# Side-chain swaps in an antibody against a DUF5615 protein

The binder, an antibody Fv, covered a largely helical surface of a DUF5615 domain-containing protein from a Candidatus Lokiarchaeota archaeon, where small hydrophobic patches lay among charged and polar side chains. Every structure and binding effect described here came from computation, not experiment.

Target: MKFLLDENVPLSIKEIINKLGYETITLKDENKLGIKNGEVAELSIKKNAIIITLDSDFLSIKKELLERCKIIYIKLHPRDPKIIASIVQKYLDNAVNKLNNPGKIILSENEIRFESP

Starting design: VH: EVQLQESGPSLVKPSQTLSLTCSVTGDSVTSDDWSWIRKFPGNKLEYMGYINVSGRTQYHPSLKSRISITRDTSKNQYYLQLNSVTTEDTATYYCASFLLDVWGAGTTVTVSS VL: DIVLTQSPATLSVTPGDSVSLSCRASQSVNFFLHWYQQKSHESPRLLIKYADVRASGIPSRFSGSGSGTDFTLSINSVETEDFGMYFCQQALSASSTFGGGTKLEIK

Structure prediction before any mutation:
Amino acid sequence: MKFLLDENVPLSIKEIINKLGYETITLKDENKLGIKNGEVAELSIKKNAIIITLDSDFLSIKKELLERCKIIYIKLHPRDPKIIASIVQKYLDNAVNKLNNPGKIILSENEIRFESP
Amino acid sequence: EVQLQESGPSLVKPSQTLSLTCSVTGDSVTSDDWSWIRKFPGNKLEYMGYINVSGRTQYHPSLKSRISITRDTSKNQYYLQLNSVTTEDTATYYCASFLLDVWGAGTTVTVSS
Amino acid sequence: DIVLTQSPATLSVTPGDSVSLSCRASQSVNFFLHWYQQKSHESPRLLIKYADVRASGIPSRFSGSGSGTDFTLSINSVETEDFGMYFCQQALSASSTFGGGTKLEIK
Repeated sequence: MKFLLDENVPLSIKEIINKLGYETITLKDENKLGIKNGEVAELSIKKNAIIITLDSDFLSIKKELLERCKIIYIKLHPRDPKIIASIVQKYLDNAVNKLNNPGKIILSENEIRFESP
Repeated sequence: EVQLQESGPSLVKPSQTLSLTCSVTGDSVTSDDWSWIRKFPGNKLEYMGYINVSGRTQYHPSLKSRISITRDTSKNQYYLQLNSVTTEDTATYYCASFLLDVWGAGTTVTVSS
Repeated sequence: DIVLTQSPATLSVTPGDSVSLSCRASQSVNFFLHWYQQKSHESPRLLIKYADVRASGIPSRFSGSGSGTDFTLSINSVETEDFGMYFCQQALSASSTFGGGTKLEIK
């Protein structure tokens, strides 16, 4: 299972995802820094990757793309890397297990919520 | 509230297999990742390994040839099996959540003739 | 393997003293360092996660600091219930490791 990390996800989170046994793809590694959310979604479909994002605007992309993506949105304000790490370590395996098909998972400190397209 | 309880023999002979059970209440054994830890005489802690939500395991390299962690969803339990034990495996064994924020009470196992 | 070296091995104090316990990692663990307390005949209890975040229900006299390789657990005004063993743990690598422990005992 692969994850596509948007550019705002801290490097410490990438390390923990890899520790949990998952591959990660970054926009930097794909030479695609600064592309728009719709283009990130298209890349995720092409790479067969789950998107991890801290950006709620990602949920407002075109419906056609949203229906084809697997998205994990980490809902956290402020974006403390240690709290993000706790959320990922607590919920990521469960979130992956729920994303067999396109859909979105909303993660917070104490909650995991699945929404189908 | 999640609670964990170890059970199994308190005495095992050298060369035998140590088998322990962790009973999970307050959560499903398939909803989280679960760990085994042991504490040796002299207060040294060792992280033995874990089983994740999908049933995949990771083990301490020194134990990899002898250890198995499994689960039974119908009984809501997960298990430790440690083969070919020696007196150096004498320890208190704990089950715990992956984040080590919830621990069982521990069970002391002595490996002796 | 990432080795965690705790010092001192034993720390003798009078209740009311403020103390610091050290944990040093052989290579950087970023902030993935946790602290545990274990009293006689009890299971370990998580005190501090991610170097400096107090776990739920932990008194404010406990605090953590550090990043990378050097970490400190501080106890401001030790209480009689605080005596026991303290362990650090790195949670960065797949084969997580613990330090050797510091025993906090009454002087």

The covered surface ran from target S12 to L20 and from P81 to N97. Numbering is sequential along each chain, not by an antibody scheme. Binder residues are marked heavy or light, and all others are the target's. Each mutant was built on and compared with the working design, the best so far.

## Heavy F98N

Heavy F98, in CDR-H3, rested against L20. With asparagine there, the mutant ranked far worse and could not be docked reliably. A small polar amide was probably a poor substitute for a ring covering a leucine.

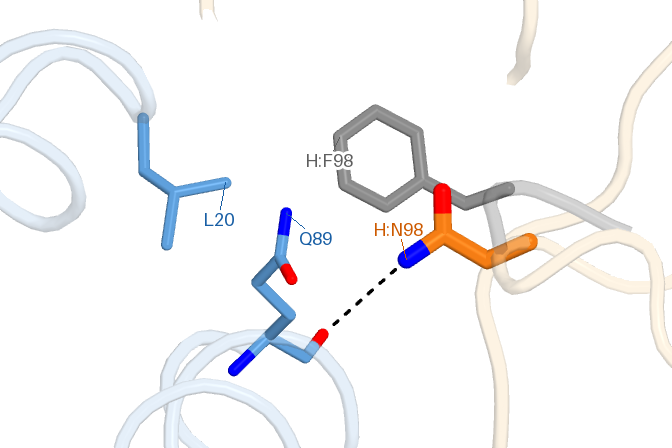
Heavy F98N near target L20 and Q89, with the old side chain gray, the new one orange and the target's residues blue. Only one of the repeated predictions is pictured each time, with dashes for its possible hydrogen bonds; a bond that most other predictions lack is treated as absent in the text.

## Light F32R, Y50F, V53A and L92K

Light F32 lay against S12, I16 and A85, light V53 against K82, and light L92 against E15. Light Y50 covered K82, A85 and S86 and hydrogen-bonded to Q89. Together the swaps were predicted to be severely damaging, leaving no dependable pose. Putting a charge beside I16 or removing the tyrosine hydroxyl could each have contributed.

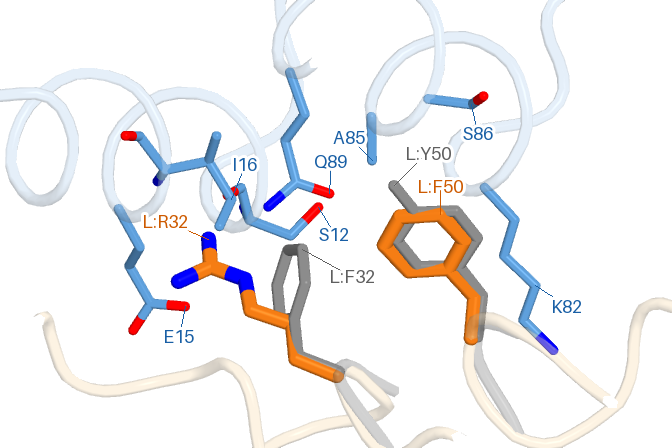
Light F32R and Y50F, overlaid on the earlier pose, near target I16, K82, A85 and Q89.

## Light Y50D

This mutant changed only the CDR-L2 tyrosine spanning K82 to Q89. It ranked far lower, with its placement uncertain. Aspartate might have paired with K82, but it presumably could not replace the ring's broad contact or reach Q89.

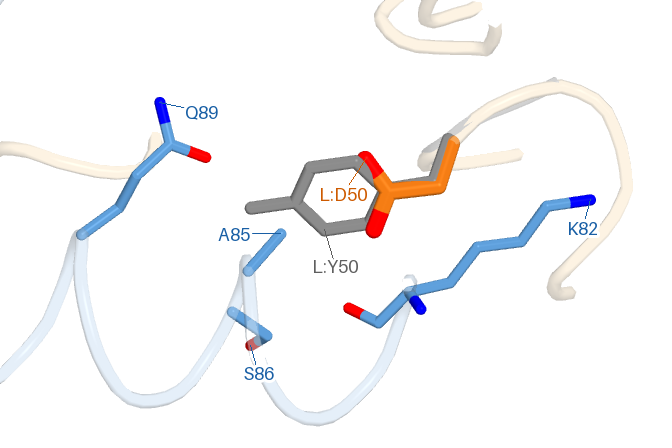
Light Y50D, overlaid on the earlier pose, with target K82, A85, S86 and Q89.

## Heavy V53N with light L92I and S93V

Heavy V53 sat against D93 and N97, while in CDR-L3 light L92 met E15 and light S93 grazed K19. The combination was computed to be strongly unfavorable, and no trustworthy complex emerged. Lost nonpolar contact in CDR-H2 or added branching in CDR-L3 may have been responsible.

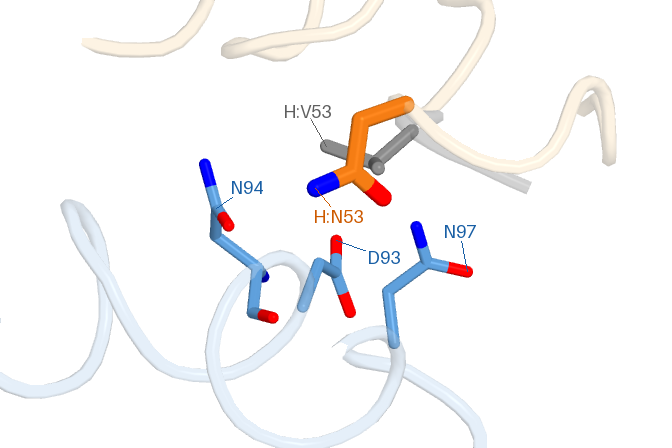
Heavy V53N, overlaid on the earlier pose, beside target D93, N94 and N97.

## Heavy L99H with light Y50S, S93Q and A94E

Heavy L99 leaned on Q89 and K90, light Y50 on the same helix, and light S93 and A94 only brushed K19. The mutant ranked much worse and had no settled pose. Given light Y50D, losing the tyrosine was a plausible cause, though it was not isolated here.

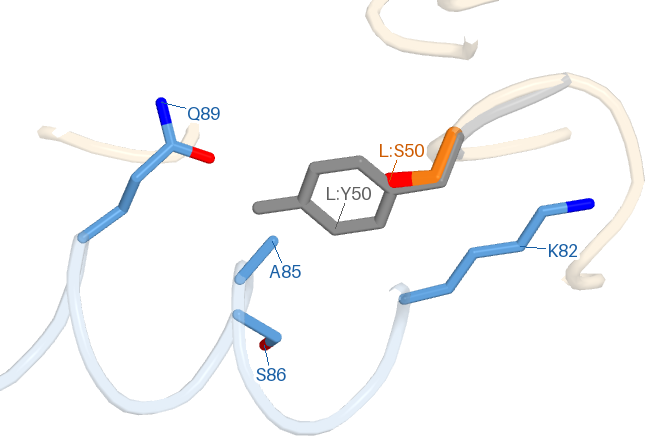
Light Y50S, overlaid on the earlier pose, facing target K82, A85, S86 and Q89.

## Light S95P

Light S95 made no lasting contact with the target. Proline there was predicted to be highly damaging, and the docking became unreliable. Contacts did not explain this, but proline may have distorted the CDR-L3 backbone.

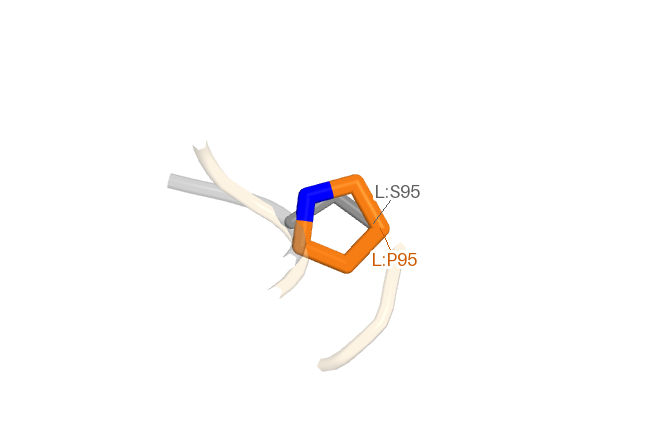
Light S95P, with no target residue close enough to draw.

## Heavy R56K

Heavy R56, in CDR-H2, skimmed L20, G21 and Y22. Although lysine kept the charge, the mutant ranked far lower and lacked a credible pose. Such faint contacts offered no clear explanation.

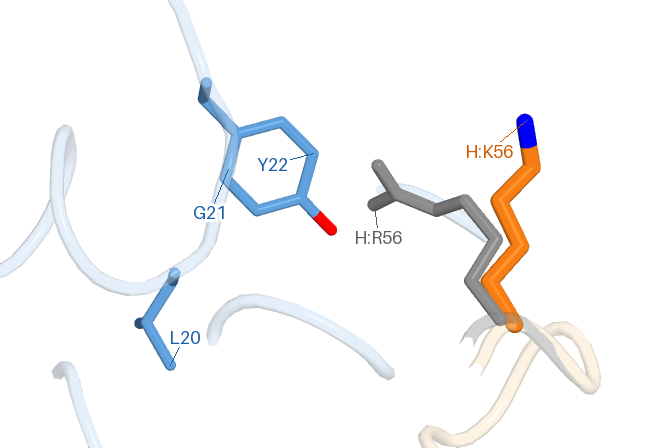
Heavy R56K beside target L20, G21 and Y22.

## Heavy Q58R and L99I with light L92I and S93V

Heavy Q58 and light S93 both grazed K19, heavy L99 contacted Q89 and K90, and light L92 met E15. This set ranked far worse, with no reliable placement. Both isoleucines moved a branch closer to the backbone, which may have spoiled the fit, but no swap could be singled out.

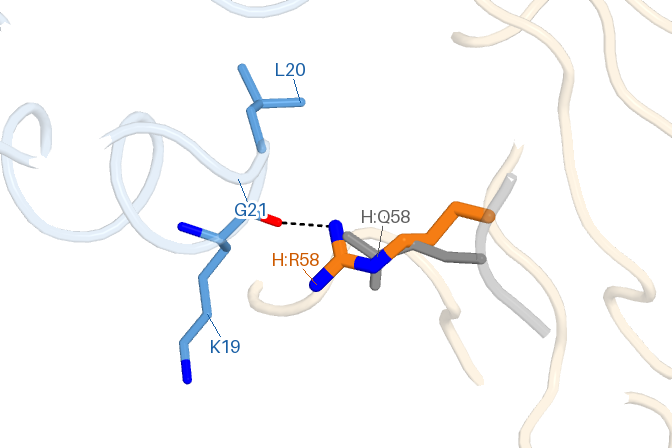
Heavy Q58R near target K19, L20 and G21.

## Light F31L

Light F31, in CDR-L1, bridged the two target segments, touching S12, P81, K82 and A85. Leucine was computed to be very unfavorable, and the pose was left in doubt. Hydrophobicity alone seemed insufficient where a broad, flat ring had fitted.

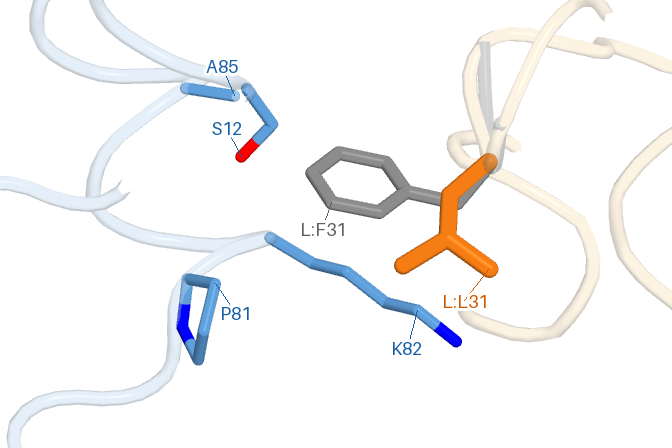
Light F31L, overlaid on the earlier pose, among target S12, P81, K82 and A85.

## Heavy S54L, T57A and L99M

Heavy S54 and T57 had no persistent target contacts, and heavy L99 lay against Q89 and K90. The mutant ranked better and became the working design, with all three swaps carried forward.

Heavy L54 now reached N97, heavy M99 retained the Q89 contact, and heavy A57 stayed clear of the target. Light S93 also settled against K19. Extending the interface with leucine may have helped, though the swaps were not tested separately.

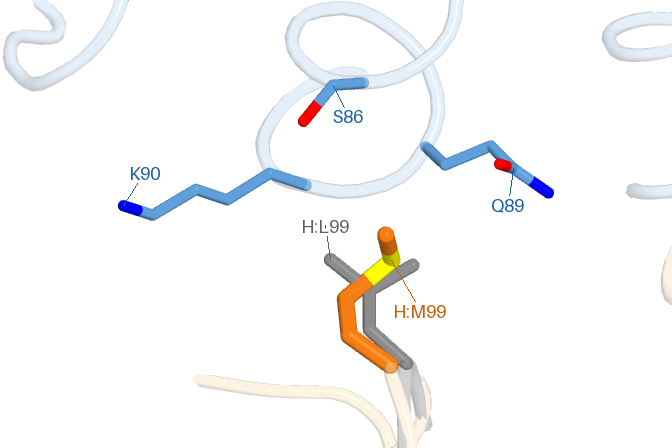
Heavy L99M beside target S86, Q89 and K90.

## Heavy Q58R and M99H with light N30L and A94P

In the new working design, heavy Q58 hydrogen-bonded to the L20 backbone and heavy M99 touched Q89. Light N30 brushed S12, and light A94 had no steady contact. The mutant ranked far higher, and all four swaps entered the working design.

Heavy R58 kept the backbone bond, lay against L20, hydrogen-bonded to Y22 and formed a salt bridge with D93. Heavy H99 nestled against S86 and hydrogen-bonded to it, light L30 covered S12 and E15, and light P94 grazed K19 and L20.

Elsewhere, heavy N52 gained a hydrogen bond to D93, heavy L54 reached N94 and light F32 met A85. Heavy S31 lost its backbone bond to N94, while heavy V53 and the like-charged heavy D33 left D93. Better charge pairing around D93 was a likely benefit, but the credit was shared. Heavy R58 and H99 had each appeared in a much lower-ranked mutant, so context evidently mattered.

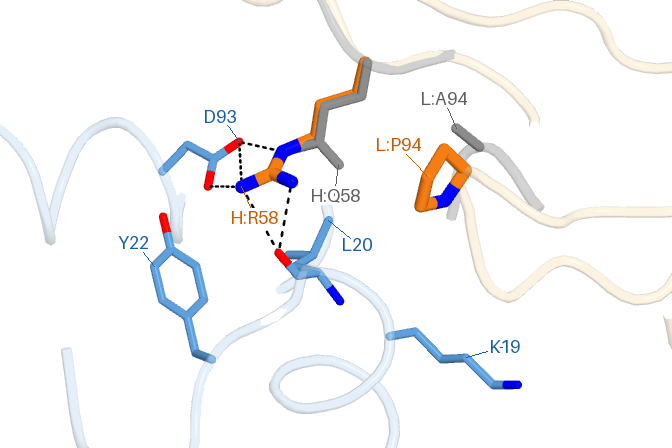
Heavy Q58R and light A94P, with the old binder overlaid on the new pose, near target K19, L20, Y22 and D93.

## Heavy Y50F, V53I and L54W

Heavy Y50 lightly touched L20 and D93, heavy V53 rested on N94, and heavy L54 on N94 and N97. These CDR-H2 swaps were predicted to be severely damaging, and the complex could not be placed with confidence. Extra bulk may have crowded the helix, or the missing hydroxyl may have mattered.

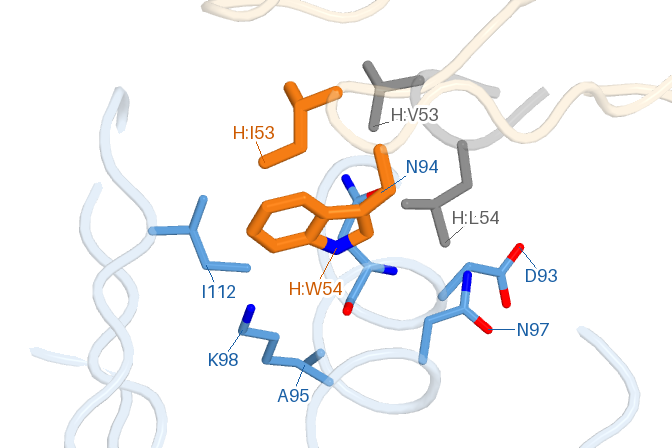
Heavy L54W and V53I near target D93, N94 and N97.

## Heavy D32T and D33N with light F31S

Heavy D32 formed a salt bridge with K90, which heavy D33 just reached, and light F31 still spanned S12, P81, K82 and A85. The mutant ranked much lower, without a dependable pose. It gave up both a charge pair and an aromatic contact, and either loss could have sufficed.

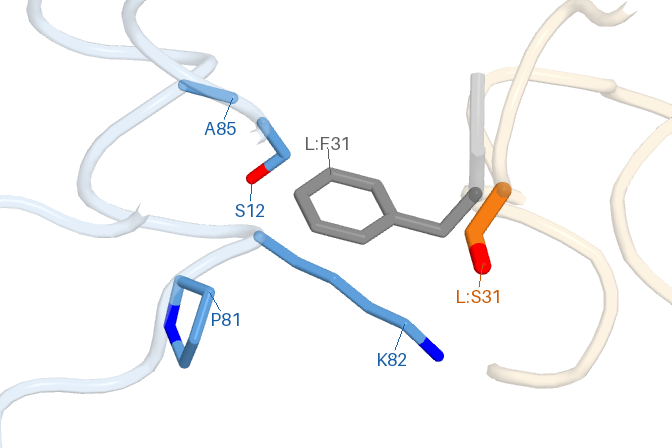
Light F31S with target S12, P81, K82 and A85.

## Light F31G

Glycine removed the side chain that lay across S12, P81, K82 and A85. The result ranked far worse, and its docking was uncertain. As with leucine, the simplest reading was that this site needed the ring.

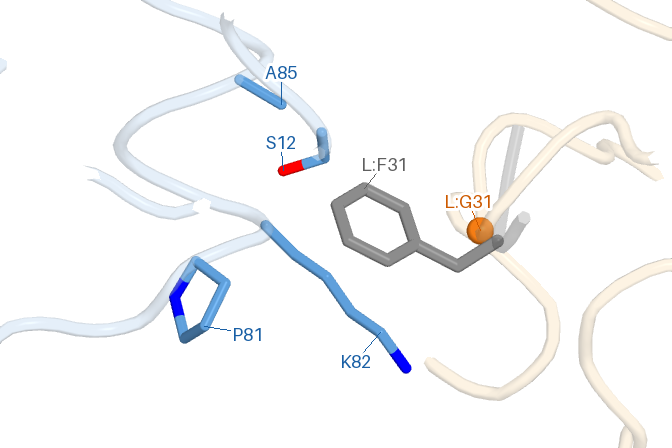
Light F31G, overlaid on the earlier pose, opposite target S12, P81, K82 and A85.

## Light L92Q

Light L92 by now contacted E15, I16 and K19. Glutamine was computed to be strongly unfavorable. It held on to K19 alone, suggesting that leucine's shape and nonpolar surface better suited I16 and the carbon stems of its charged neighbors.

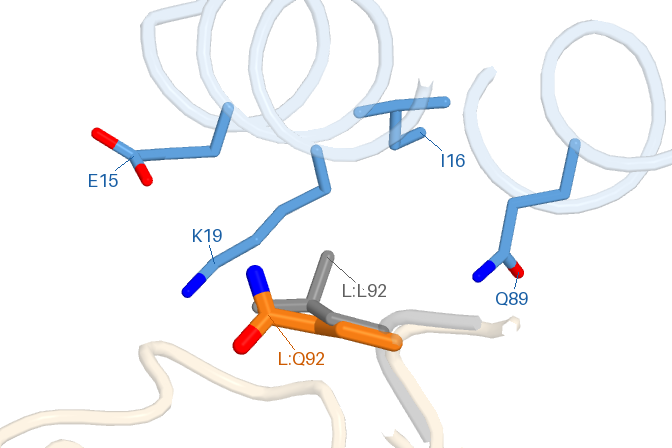
Light L92Q beside target E15, I16, K19 and Q89.

## Light S93V

Light S93 made only glancing contact with K19, L20 and Q89. Valine was predicted to be advantageous and was kept. Its own contacts were just as faint, but heavy F98 gained contact with K90. The benefit may have been indirect, through loop positioning. The earlier mutants containing this valine had carried other swaps on a different background.

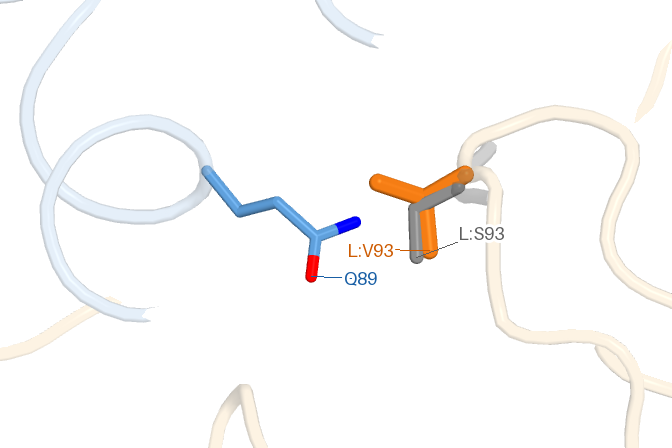
Light S93V near target Q89.

## What the predictions favor on this target

The light S93V mutant was the best overall, ranking far better than the start, with a confidently predicted interface. It carried heavy S54L, T57A, Q58R and L99H, and light N30L, S93V and A94P.

Final design: VH: EVQLQESGPSLVKPSQTLSLTCSVTGDSVTSDDWSWIRKFPGNKLEYMGYINVLGRARYHPSLKSRISITRDTSKNQYYLQLNSVTTEDTATYYCASFHLDVWGAGTTVTVSS VL: DIVLTQSPATLSVTPGDSVSLSCRASQSVLFFLHWYQQKSHESPRLLIKYADVRASGIPSRFSGSGSGTDFTLSINSVETEDFGMYFCQQALVPSSTFGGGTKLEIK

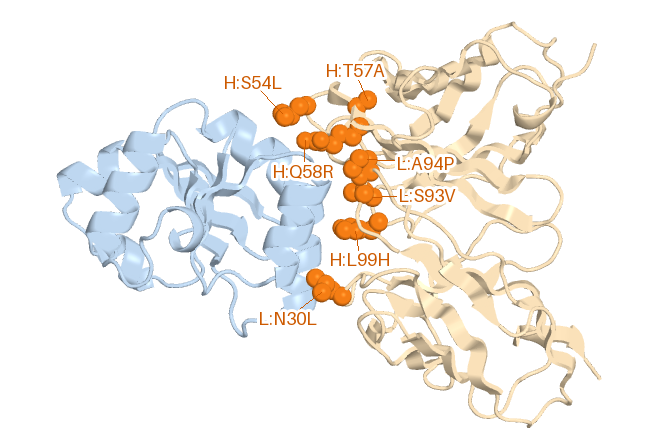
The final complex, with the target pale blue, the binder pale orange and side chains that differ from the start as orange spheres.

The predictions favored aromatic rings and leucines against the helices. Single swaps supported phenylalanine at light 31 across S12, P81, K82 and A85, tyrosine at light 50 along K82 to Q89, and leucine at light 92 over E15, I16 and K19. They also supported valine at light 93 and phenylalanine at heavy 98, which ended up against Q89 and K90. Less directly supported were light L30 and F32 around S12, and medium-sized nonpolar residues at heavy 53 and 54 by N94 and N97.

Matched polar partners completed the modelled interface: heavy R58 and N52 for D93, heavy D32 for K90, light D52 for K82, heavy H99 for S86 and the light A91 backbone for Q89.

The predictions argued against shrinking the key rings, making light 92 polar and, more tentatively, enlarging heavy 53 and 54. They also disfavored proline at light 95 and lysine at heavy 56, a reminder that a position with little target contact was not necessarily free to change.